The target is the sporulation protein YabP from Lachnospiraceae, possibly a single domain of it: MEEQRQRAKPHKVMLDKRAHAMISGVQEVVSFDEKEVILETEQGTLTIKGEDLKVSRLTVEQGEVDIGGRMDSFVYSESRGRKAQGESFLGRLFK

The starting design is an antibody Fv, with its heavy and light chains each numbered sequentially: VH: EVQLVESGGGLVQPGGSLRLSCAASGFNIKYVNTHWVRQAPGKGLEWVASILALTKFTSYADSVKGRFTISADTSKNTAYLQMNSLRAEDTAVYYCARDTDNRVFYWGQGTLVTVSS VL: DIQMTQSPSSLSASVGDRVTITCRASQSIYDSLAWYQQKPGKAPKLLIYSASNLQSGVPSRFSGSRSGTDFTLTISSLQPEDFATYYCQQLYPPPYTFGQGTKVEIK

Co-folded model of the target and the binder:
Amino acid sequence: MEEQRQRAKPHKVMLDKRAHAMISGVQEVVSFDEKEVILETEQGTLTIKGEDLKVSRLTVEQGEVDIGGRMDSFVYSESRGRKAQGESFLGRLFK
Amino acid sequence: EVQLVESGGGLVQPGGSLRLSCAASGFNIKYVNTHWVRQAPGKGLEWVASILALTKFTSYADSVKGRFTISADTSKNTAYLQMNSLRAEDTAVYYCARDTDNRVFYWGQGTLVTVSS
Amino acid sequence: DIQMTQSPSSLSASVGDRVTITCRASQSIYDSLAWYQQKPGKAPKLLIYSASNLQSGVPSRFSGSRSGTDFTLTISSLQPEDFATYYCQQLYPPPYTFGQGTKVEIK
Repeated sequence: MEEQRQRAKPHKVMLDKRAHAMISGVQEVVSFDEKEVILETEQGTLTIKGEDLKVSRLTVEQGEVDIGGRMDSFVYSESRGRKAQGESFLGRLFK
Repeated sequence: EVQLVESGGGLVQPGGSLRLSCAASGFNIKYVNTHWVRQAPGKGLEWVASILALTKFTSYADSVKGRFTISADTSKNTAYLQMNSLRAEDTAVYYCARDTDNRVFYWGQGTLVTVSS
Repeated sequence: DIQMTQSPSSLSASVGDRVTITCRASQSIYDSLAWYQQKPGKAPKLLIYSASNLQSGVPSRFSGSRSGTDFTLTISSLQPEDFATYYCQQLYPPPYTFGQGTKVEIK
């Protein structure tokens, strides 16, 4: 069983013309729809808002995500909800 | 061990339909993109379609839009390519592939589709 | 759509020769390019990922490089087992287009 990758990429966001984003250091795709994508990253919870958003590519081992559409905002917040509930990111994966 | 096993190829008449399967093992298809790539006899490689089952994202080559549908059944860990309105130019070996961490494909062995009168 | 222009279409070379194959992308794909080797009747085999990274288990005589939208696969000393067709593929946005291939024949 593979528990952890030793070469996980740091969190980075590359945004091309507000239309294509390549994001690394992603730990989980929490939710997504045409107006909002929420990601857990090593730097906190990232909320992306926009129009016609599509999560077009994912690799869980390197934590890479591609998003297309029109991106309006990228907002980070602290992932404190997991601590308040006593759950970790890994705990949510195994439920 | 990671494996992709394609099946469902065969001989079909023009205008007909065929469904290809890609049975995956060693990984969960829900969390990684799956692709179909084809190669006509003596020709080069052509990307056909992709799906990311987690987000229900699909994309298609222009040559197959409206005729082919990619789908996944995550409970069976299997991806599918439904091919309708088949034409002679759809004759090819069809490979299933998945993304890897380095933005490249890991390939199955392929299944032959022949569209002929 | 991003077109991948691969050259040459074919070449003949002797064992020991340096062989160079090129792909040009019609627009920027950053480093999102792979090189594959394909032998008759087999699925493509990955050689180079991210333009210049050698895949594990691939002989060190293979290398890749990028200059802007121009990408190069080099075989430093051609071996008999390198008889094959080589393809580049862009993997930045769909459609994930391939070059038309380069058939390498050993004299």

Nobody has measured binding here; every structure and every effect described below is computed by a structure prediction model.

## Round 1: heavy Asn33 and Thr55

The working design is, for now, the starting one. Two substitutions go in together: heavy Asn33 to Val, in CDR-H1, and heavy Thr55 to Asp, in CDR-H2. The Asn33 side chain hydrogen-bonds to the backbone of the target's Ser56 and Leu58 and rests against its Arg57. Thr55 lies against the target's Phe32 and Val55, and its side chain hydrogen-bonds to the Val55 backbone.

The modelled interface deteriorates badly, and the working design stays unchanged. The model no longer places either new residue reliably, so there are no new contacts to read. Valine cannot replace asparagine's side-chain hydrogen bonds, which probably contributes.

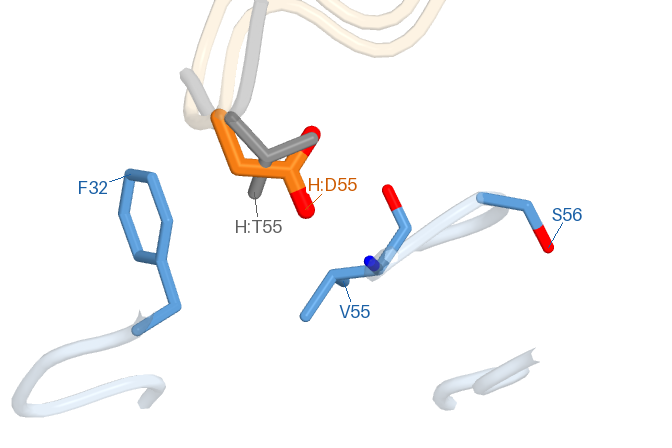
Heavy Thr55 to Asp, laid onto the earlier design's pose, with the old side chain in gray, the new one in orange and the target's Phe32, Val55 and Ser56 in blue. Each close-up shows one of several predicted models, with close polar atoms joined by dashes; the text counts only contacts that most of the models share.

## Round 2: heavy Thr100 and light Ser32

Heavy Thr100, in CDR-H3, becomes Gly, and light Ser32, in CDR-L1, becomes Leu. Thr100 offers a hydrogen bond from its own backbone to the target's Arg57; Ser32 has no lasting contact with the target.

The pair is expected to help, and it becomes the working design. Gly100 keeps the backbone hydrogen bond, while light Leu32 now lies against the target's Met22. Nearby, heavy Asn102 gains a side-chain hydrogen bond to the target's Lys9 and a backbone one to its Glu64, though heavy Arg103 loses contact with Met22. A greasy leucine suits Met22 better than a polar serine, a likely but unisolated part of the gain.

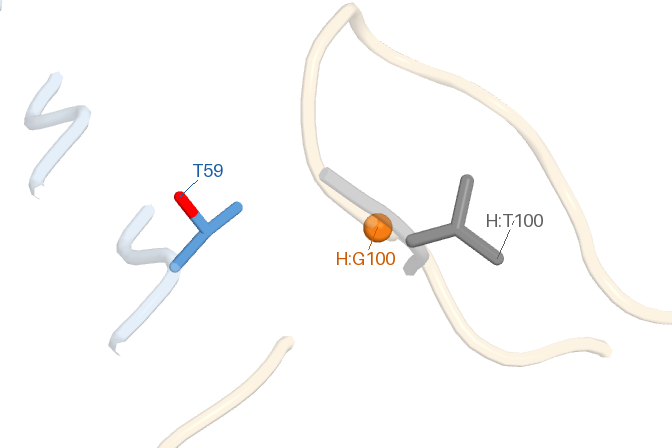
Heavy Thr100 to Gly, with the target's Thr59.

## Round 3: heavy Arg103 and light Ser56

Heavy Arg103 to Gln, in CDR-H3, is paired with light Ser56 to Gly, in CDR-L2. Arg103 forms a salt bridge with the target's Asp66 and lies along its Arg57, despite their like charges. Light Ser56 makes no lasting contact.

This version is expected to be a weaker binder, so the working design stands. Gln103 still lies against Arg57, but the salt bridge to Asp66 is gone, as are heavy Asp99's salt bridge and heavy Gly100's backbone hydrogen bond, both to Arg57. Neutral glutamine cannot answer Asp66's charge, which may explain much of the loss.

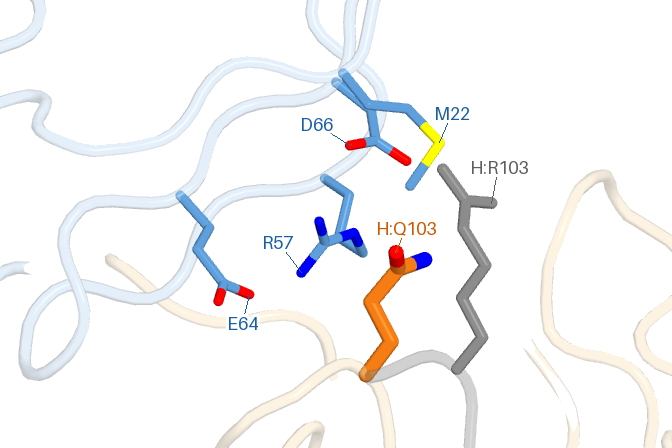
Heavy Arg103 to Gln, with the target's Met22, Arg57, Glu64 and Asp66.

## Round 4: heavy Gly100 and Asp101

Two neighbours in CDR-H3 change: heavy Gly100 to Ser and heavy Asp101 to His. Gly100 holds the backbone hydrogen bond to the target's Arg57. The Asp101 side chain hydrogen-bonds to Thr59 and to the backbone of Gln62 on the target, although the target's acidic Glu61 and Glu64 are close by.

Despite the relief of like charges, the modelled interface deteriorates, and nothing is carried forward. His101 keeps a hydrogen bond to Gln62 but loses the one to Thr59. Ser100 only grazes Arg57 and Thr59, and heavy Asn102 loses its hydrogen bonds to Lys9 and Glu64. Aspartate's polar contacts seem to outweigh its unfavourable charge.

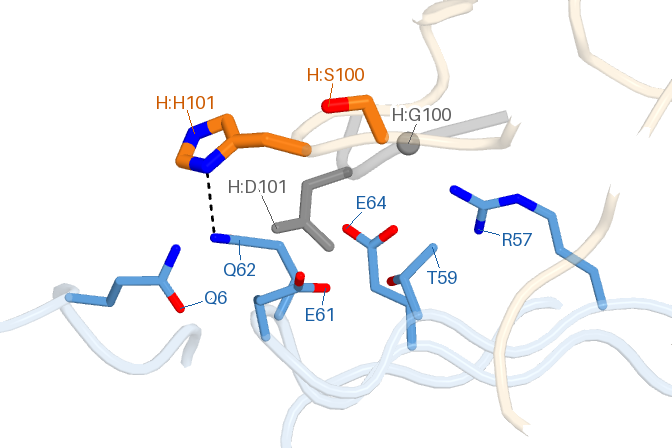
Heavy Gly100 to Ser and Asp101 to His, with the target's Gln6, Arg57, Thr59, Glu61, Gln62 and Glu64.

## Round 5: heavy Phe57 and Asn102

Heavy Phe57, in CDR-H2, becomes Tyr, and heavy Asn102, in CDR-H3, becomes Glu. Phe57 lies against the target's Lys54 and Ser56. Asn102 hydrogen-bonds to the target's Lys9 through its side chain and to Glu64 through its backbone.

Neither help nor harm is expected: the prediction is about level, and the working design is kept. Tyr57 retains both contacts. Glu102 forms a salt bridge with Lys9 and keeps the backbone hydrogen bond, but now sits near the like-charged Glu64. That attraction and repulsion may roughly cancel.

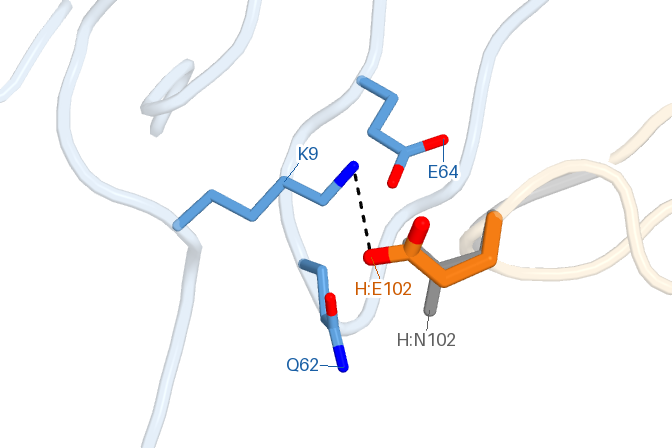
Heavy Asn102 to Glu, with the target's Lys9, Gln62 and Glu64.

## Round 6: heavy Tyr31 and Arg103

Heavy Tyr31, in CDR-H1, becomes Phe, and heavy Arg103 becomes Leu. Tyr31 rests against the target's Val60; Arg103 still has its salt bridge to Asp66 and its contact with Arg57.

Together they are expected to hurt severely, and both are dropped. Phe31 actually reaches more of the target, touching Val60, Leu90 and Phe94. Leu103 keeps only Arg57, and the salt bridges from heavy Arg98 to the target's Glu61 and from heavy Asp99 to Arg57 also vanish. Leucine has no charge to offer Asp66, a plausible reason for the drop.

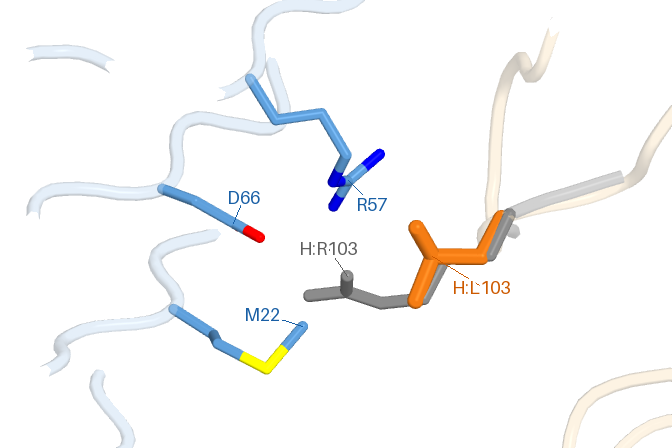
Heavy Arg103 to Leu, with the target's Met22, Arg57 and Asp66.

## Round 7: heavy Leu54 and Arg103

Heavy Leu54, in CDR-H2, becomes Lys, while heavy Arg103 becomes His. Leu54 only grazes the target's Phe32 and Leu58. Arg103 makes the same contacts as before, with Asp66 and Arg57.

Again a much weaker binder is expected, and the working design remains. His103 hydrogen-bonds to both Arg57 and Asp66, so polar contact survives there, but Lys54 merely brushes Phe32. Placing a charge where leucine offered a greasy side chain may be costly, though the two substitutions cannot be separated.

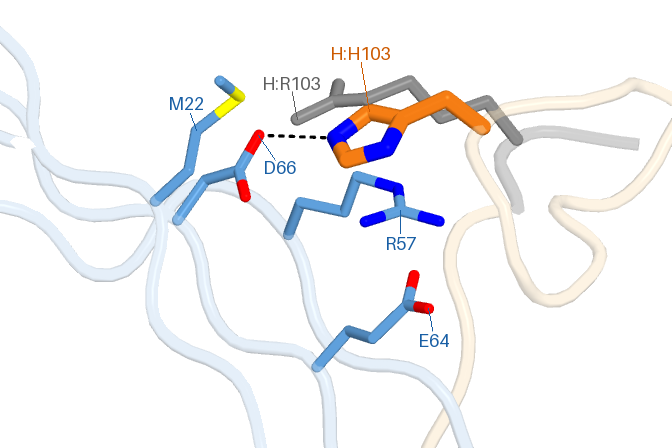
Heavy Arg103 to His, with the target's Met22, Arg57, Glu64 and Asp66.

## Round 8: heavy Phe57 and light Ser56

Heavy Phe57 to Leu joins light Ser56 to Asp. Phe57 lies against the target's Lys54 and Ser56, and light Ser56 has no lasting contact.

The modelled interface deteriorates, leaving the working design in place. Leu57 still meets Lys54 and Ser56, and light Asp56 touches nothing steadily. Elsewhere, heavy Tyr31 gains the target's Phe89, but heavy Gly100 loses its hydrogen bond to Arg57 and heavy Asp101 its bond to Thr59. Leucine lacks the flat aromatic ring that phenylalanine and tyrosine share, which may matter here.

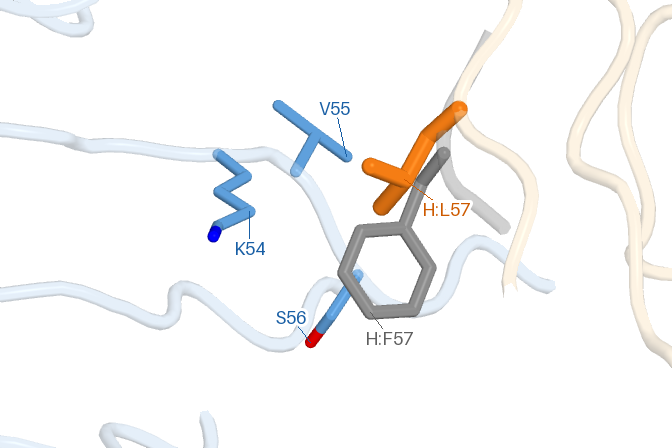
Heavy Phe57 to Leu, with the target's Lys54, Val55 and Ser56.

## Round 9: heavy Val32 and Leu52

Heavy Val32, in CDR-H1, becomes Gly, and heavy Leu52, in CDR-H2, becomes Phe. Val32 just grazes the target's Leu58 and Thr59, whereas Leu52 lies against Val55, Arg57 and Leu58.

A large loss is predicted, and neither substitution is kept. Phe52 holds all its old contacts and adds Ser56, yet heavy Gly100 and Asp101 again lose their hydrogen bonds to Arg57 and Thr59. The larger phenylalanine may disturb the surrounding fit, although the change to glycine could also contribute.

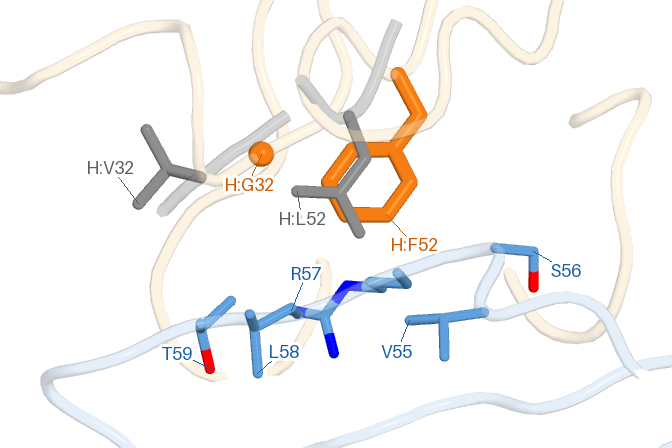
Heavy Val32 to Gly and Leu52 to Phe, with the target's Val55, Ser56, Arg57, Leu58 and Thr59.

## Round 10: heavy Tyr31 and Thr55

Both heavy Tyr31 and heavy Thr55 become Leu. Tyr31 rests against the target's Val60; Thr55 touches Phe32 and Val55 and hydrogen-bonds to the Val55 backbone.

The combination is expected to hurt badly, so the working design does not move. Leu31 loses Val60 and only skims Leu58. Leu55 keeps Val55 but gives up Phe32 and the hydrogen bond, while heavy Asn33 and Leu52 lose contact with Arg57. Leucine cannot make threonine's side-chain hydrogen bond, a probable part of the cost.

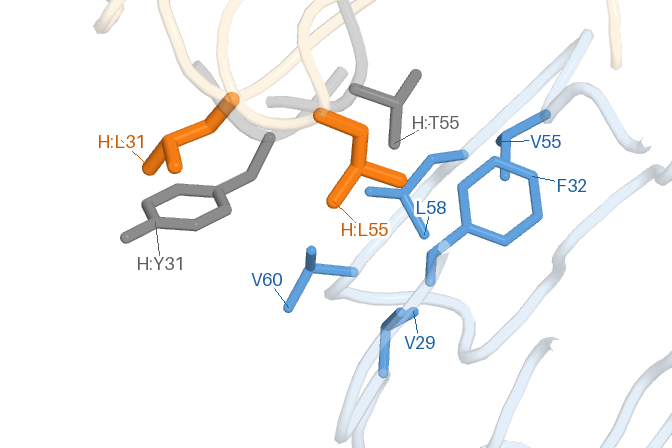
Heavy Tyr31 to Leu and Thr55 to Leu, with the target's Val29, Phe32, Val55, Leu58 and Val60.

## Round 11: heavy Gly100 and Asn102

Heavy Gly100 and heavy Asn102 both become Ser. The first gives a backbone hydrogen bond to the target's Arg57; the second hydrogen-bonds to Lys9 by its side chain and to Glu64 by its backbone.

A weaker binder is expected, and the working design carries on unaltered. Yet Ser100 and Ser102 reproduce all of those hydrogen bonds, so the contacts do not explain the loss.

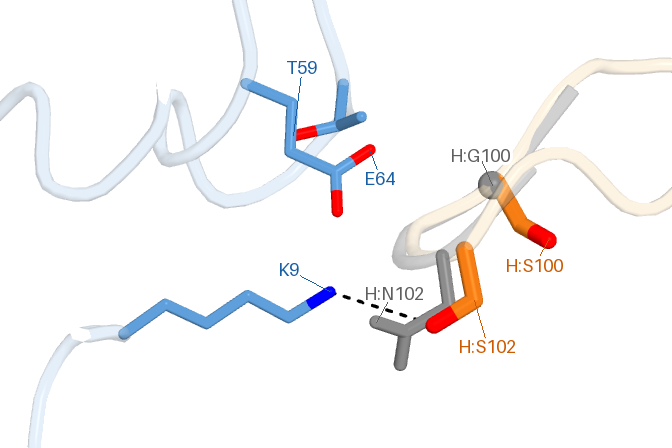
Heavy Gly100 to Ser and Asn102 to Ser, with the target's Lys9, Thr59 and Glu64.

## Round 12: heavy Leu52 and Asn102

Heavy Leu52 to Phe returns, this time with heavy Asn102 to Asp. Leu52 covers the target's Val55, Arg57 and Leu58, and Asn102 bonds to Lys9 and Glu64.

The modelled interface deteriorates sharply; both are set aside. Phe52 again adds Ser56, and Asp102 forms a salt bridge with Lys9 but loses the backbone hydrogen bond to like-charged Glu64. Heavy Asn33 also loses Arg57 and its bond to the Leu58 backbone. Phenylalanine's extra bulk may be crowding this region.

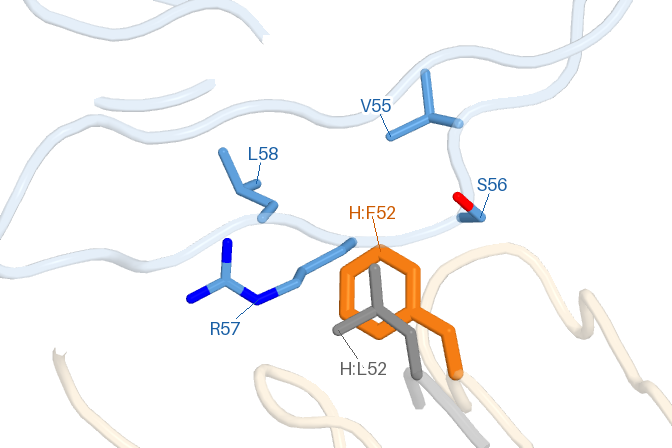
Heavy Leu52 to Phe, with the target's Val55, Ser56, Arg57 and Leu58.

## Round 13: heavy Thr55 and light Leu32

Heavy Thr55 becomes Trp, and light Leu32 becomes Asn. Thr55 has its contacts with the target's Phe32 and Val55 and its side-chain hydrogen bond; light Leu32 lies against Met22.

Much weaker binding is predicted, and the working design is retained. Trp55 spreads over Val29, Phe32, Val55 and Leu58, but without the hydrogen bond, and heavy Asn33 and Leu52 lose Arg57. Light Asn32 still touches Met22. Tryptophan's size probably costs its neighbours more than its added contact returns.

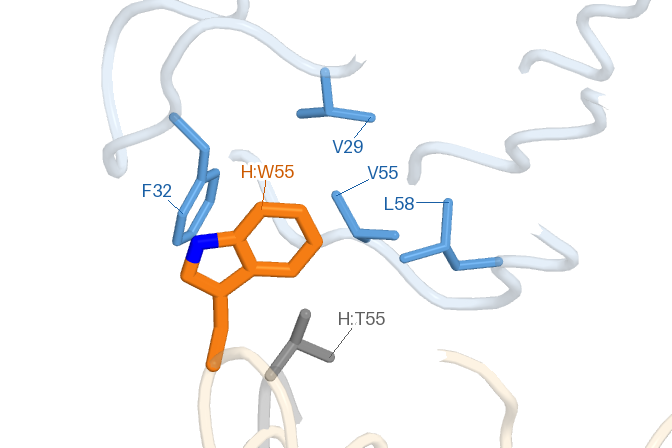
Heavy Thr55 to Trp, with the target's Val29, Phe32, Val55 and Leu58.

## Round 14: heavy Val32 and Ala53

Heavy Val32 becomes Ala, and heavy Ala53, in CDR-H2, becomes Pro. Val32 grazes the target's Leu58 and Thr59; Ala53 has no lasting contact.

This pair is expected to be a stronger binder and becomes the new working design. Ala32 still brushes Leu58, Pro53 touches nothing steadily, and heavy Arg98 even loses its salt bridge to the target's Glu61. The contacts therefore do not account for the gain; proline's stiffening of the loop is one possibility.

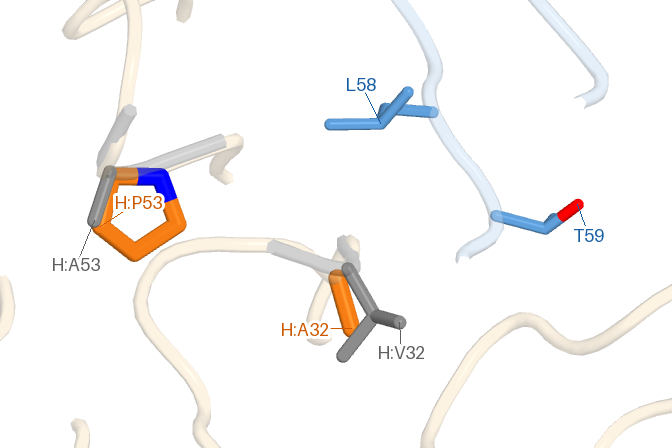
Heavy Val32 to Ala and Ala53 to Pro, with the target's Leu58 and Thr59.

## Round 15: heavy Asp101 and light Tyr92

Heavy Asp101 becomes Thr, and light Tyr92, in CDR-L3, becomes Asn. Asp101 hydrogen-bonds to the target's Thr59 and the Gln62 backbone. Tyr92 hydrogen-bonds to Asp16 and lies against Asp16, His20 and Met22.

The modelled interface deteriorates, and the previous working design stands. Thr101 makes a backbone hydrogen bond to the target's Glu3 and keeps contact with Gln62, but loses Thr59. Asn92 hydrogen-bonds to His20 and touches Met22, without reaching Asp16. Smaller side chains at both positions may simply cover less.

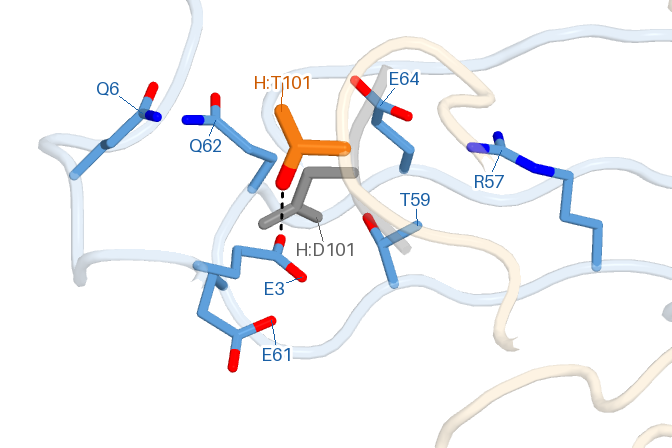
Heavy Asp101 to Thr, with the target's Glu3, Gln6, Arg57, Thr59, Glu61, Gln62 and Glu64.

## The final design

The best design is the one from round 14, carrying heavy Thr100 to Gly, Val32 to Ala and Ala53 to Pro, and light Ser32 to Leu. It is expected to be a far stronger binder than the start: VH: EVQLVESGGGLVQPGGSLRLSCAASGFNIKYANTHWVRQAPGKGLEWVASILPLTKFTSYADSVKGRFTISADTSKNTAYLQMNSLRAEDTAVYYCARDGDNRVFYWGQGTLVTVSS VL: DIQMTQSPSSLSASVGDRVTITCRASQSIYDLLAWYQQKPGKAPKLLIYSASNLQSGVPSRFSGSRSGTDFTLTISSLQPEDFATYYCQQLYPPPYTFGQGTKVEIK

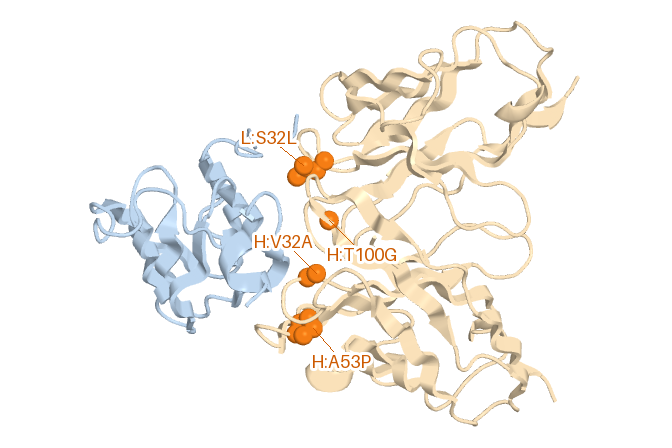
The whole final complex, with the target in pale blue, the binder in pale orange and the side chains that differ from the start as orange spheres.

## What this target wants from a binder

The predictions favor a close-fitting CDR-H2 against the target's strand from Lys54 to Leu58: a medium-sized greasy residue at heavy 52, a small hydrogen-bonding one at 55 and an aromatic one at 57. Phenylalanine at 52 and aspartate, leucine or tryptophan at 55 all coincide with large predicted losses, though always alongside another substitution. Heavy Asn33 appears to support the same strand with its side-chain hydrogen bonds.

In CDR-H3, they favor a positive charge at heavy 103 facing Asp66, and aspartate at 101 for Thr59 and Gln62, even with acidic neighbours. Asparagine at 102 suits Lys9 and Glu64; glutamate looks equivalent. Glycine at 100 is favored over serine, without a clear contact-based reason.

On the light chain, leucine at 32 and tyrosine at 92 suit the patch around Met22, His20 and Asp16. What to avoid is bulk that displaces neighbours, and the loss of charged or hydrogen-bonding partners. Because every round changed two residues, these remain leanings, not isolated effects.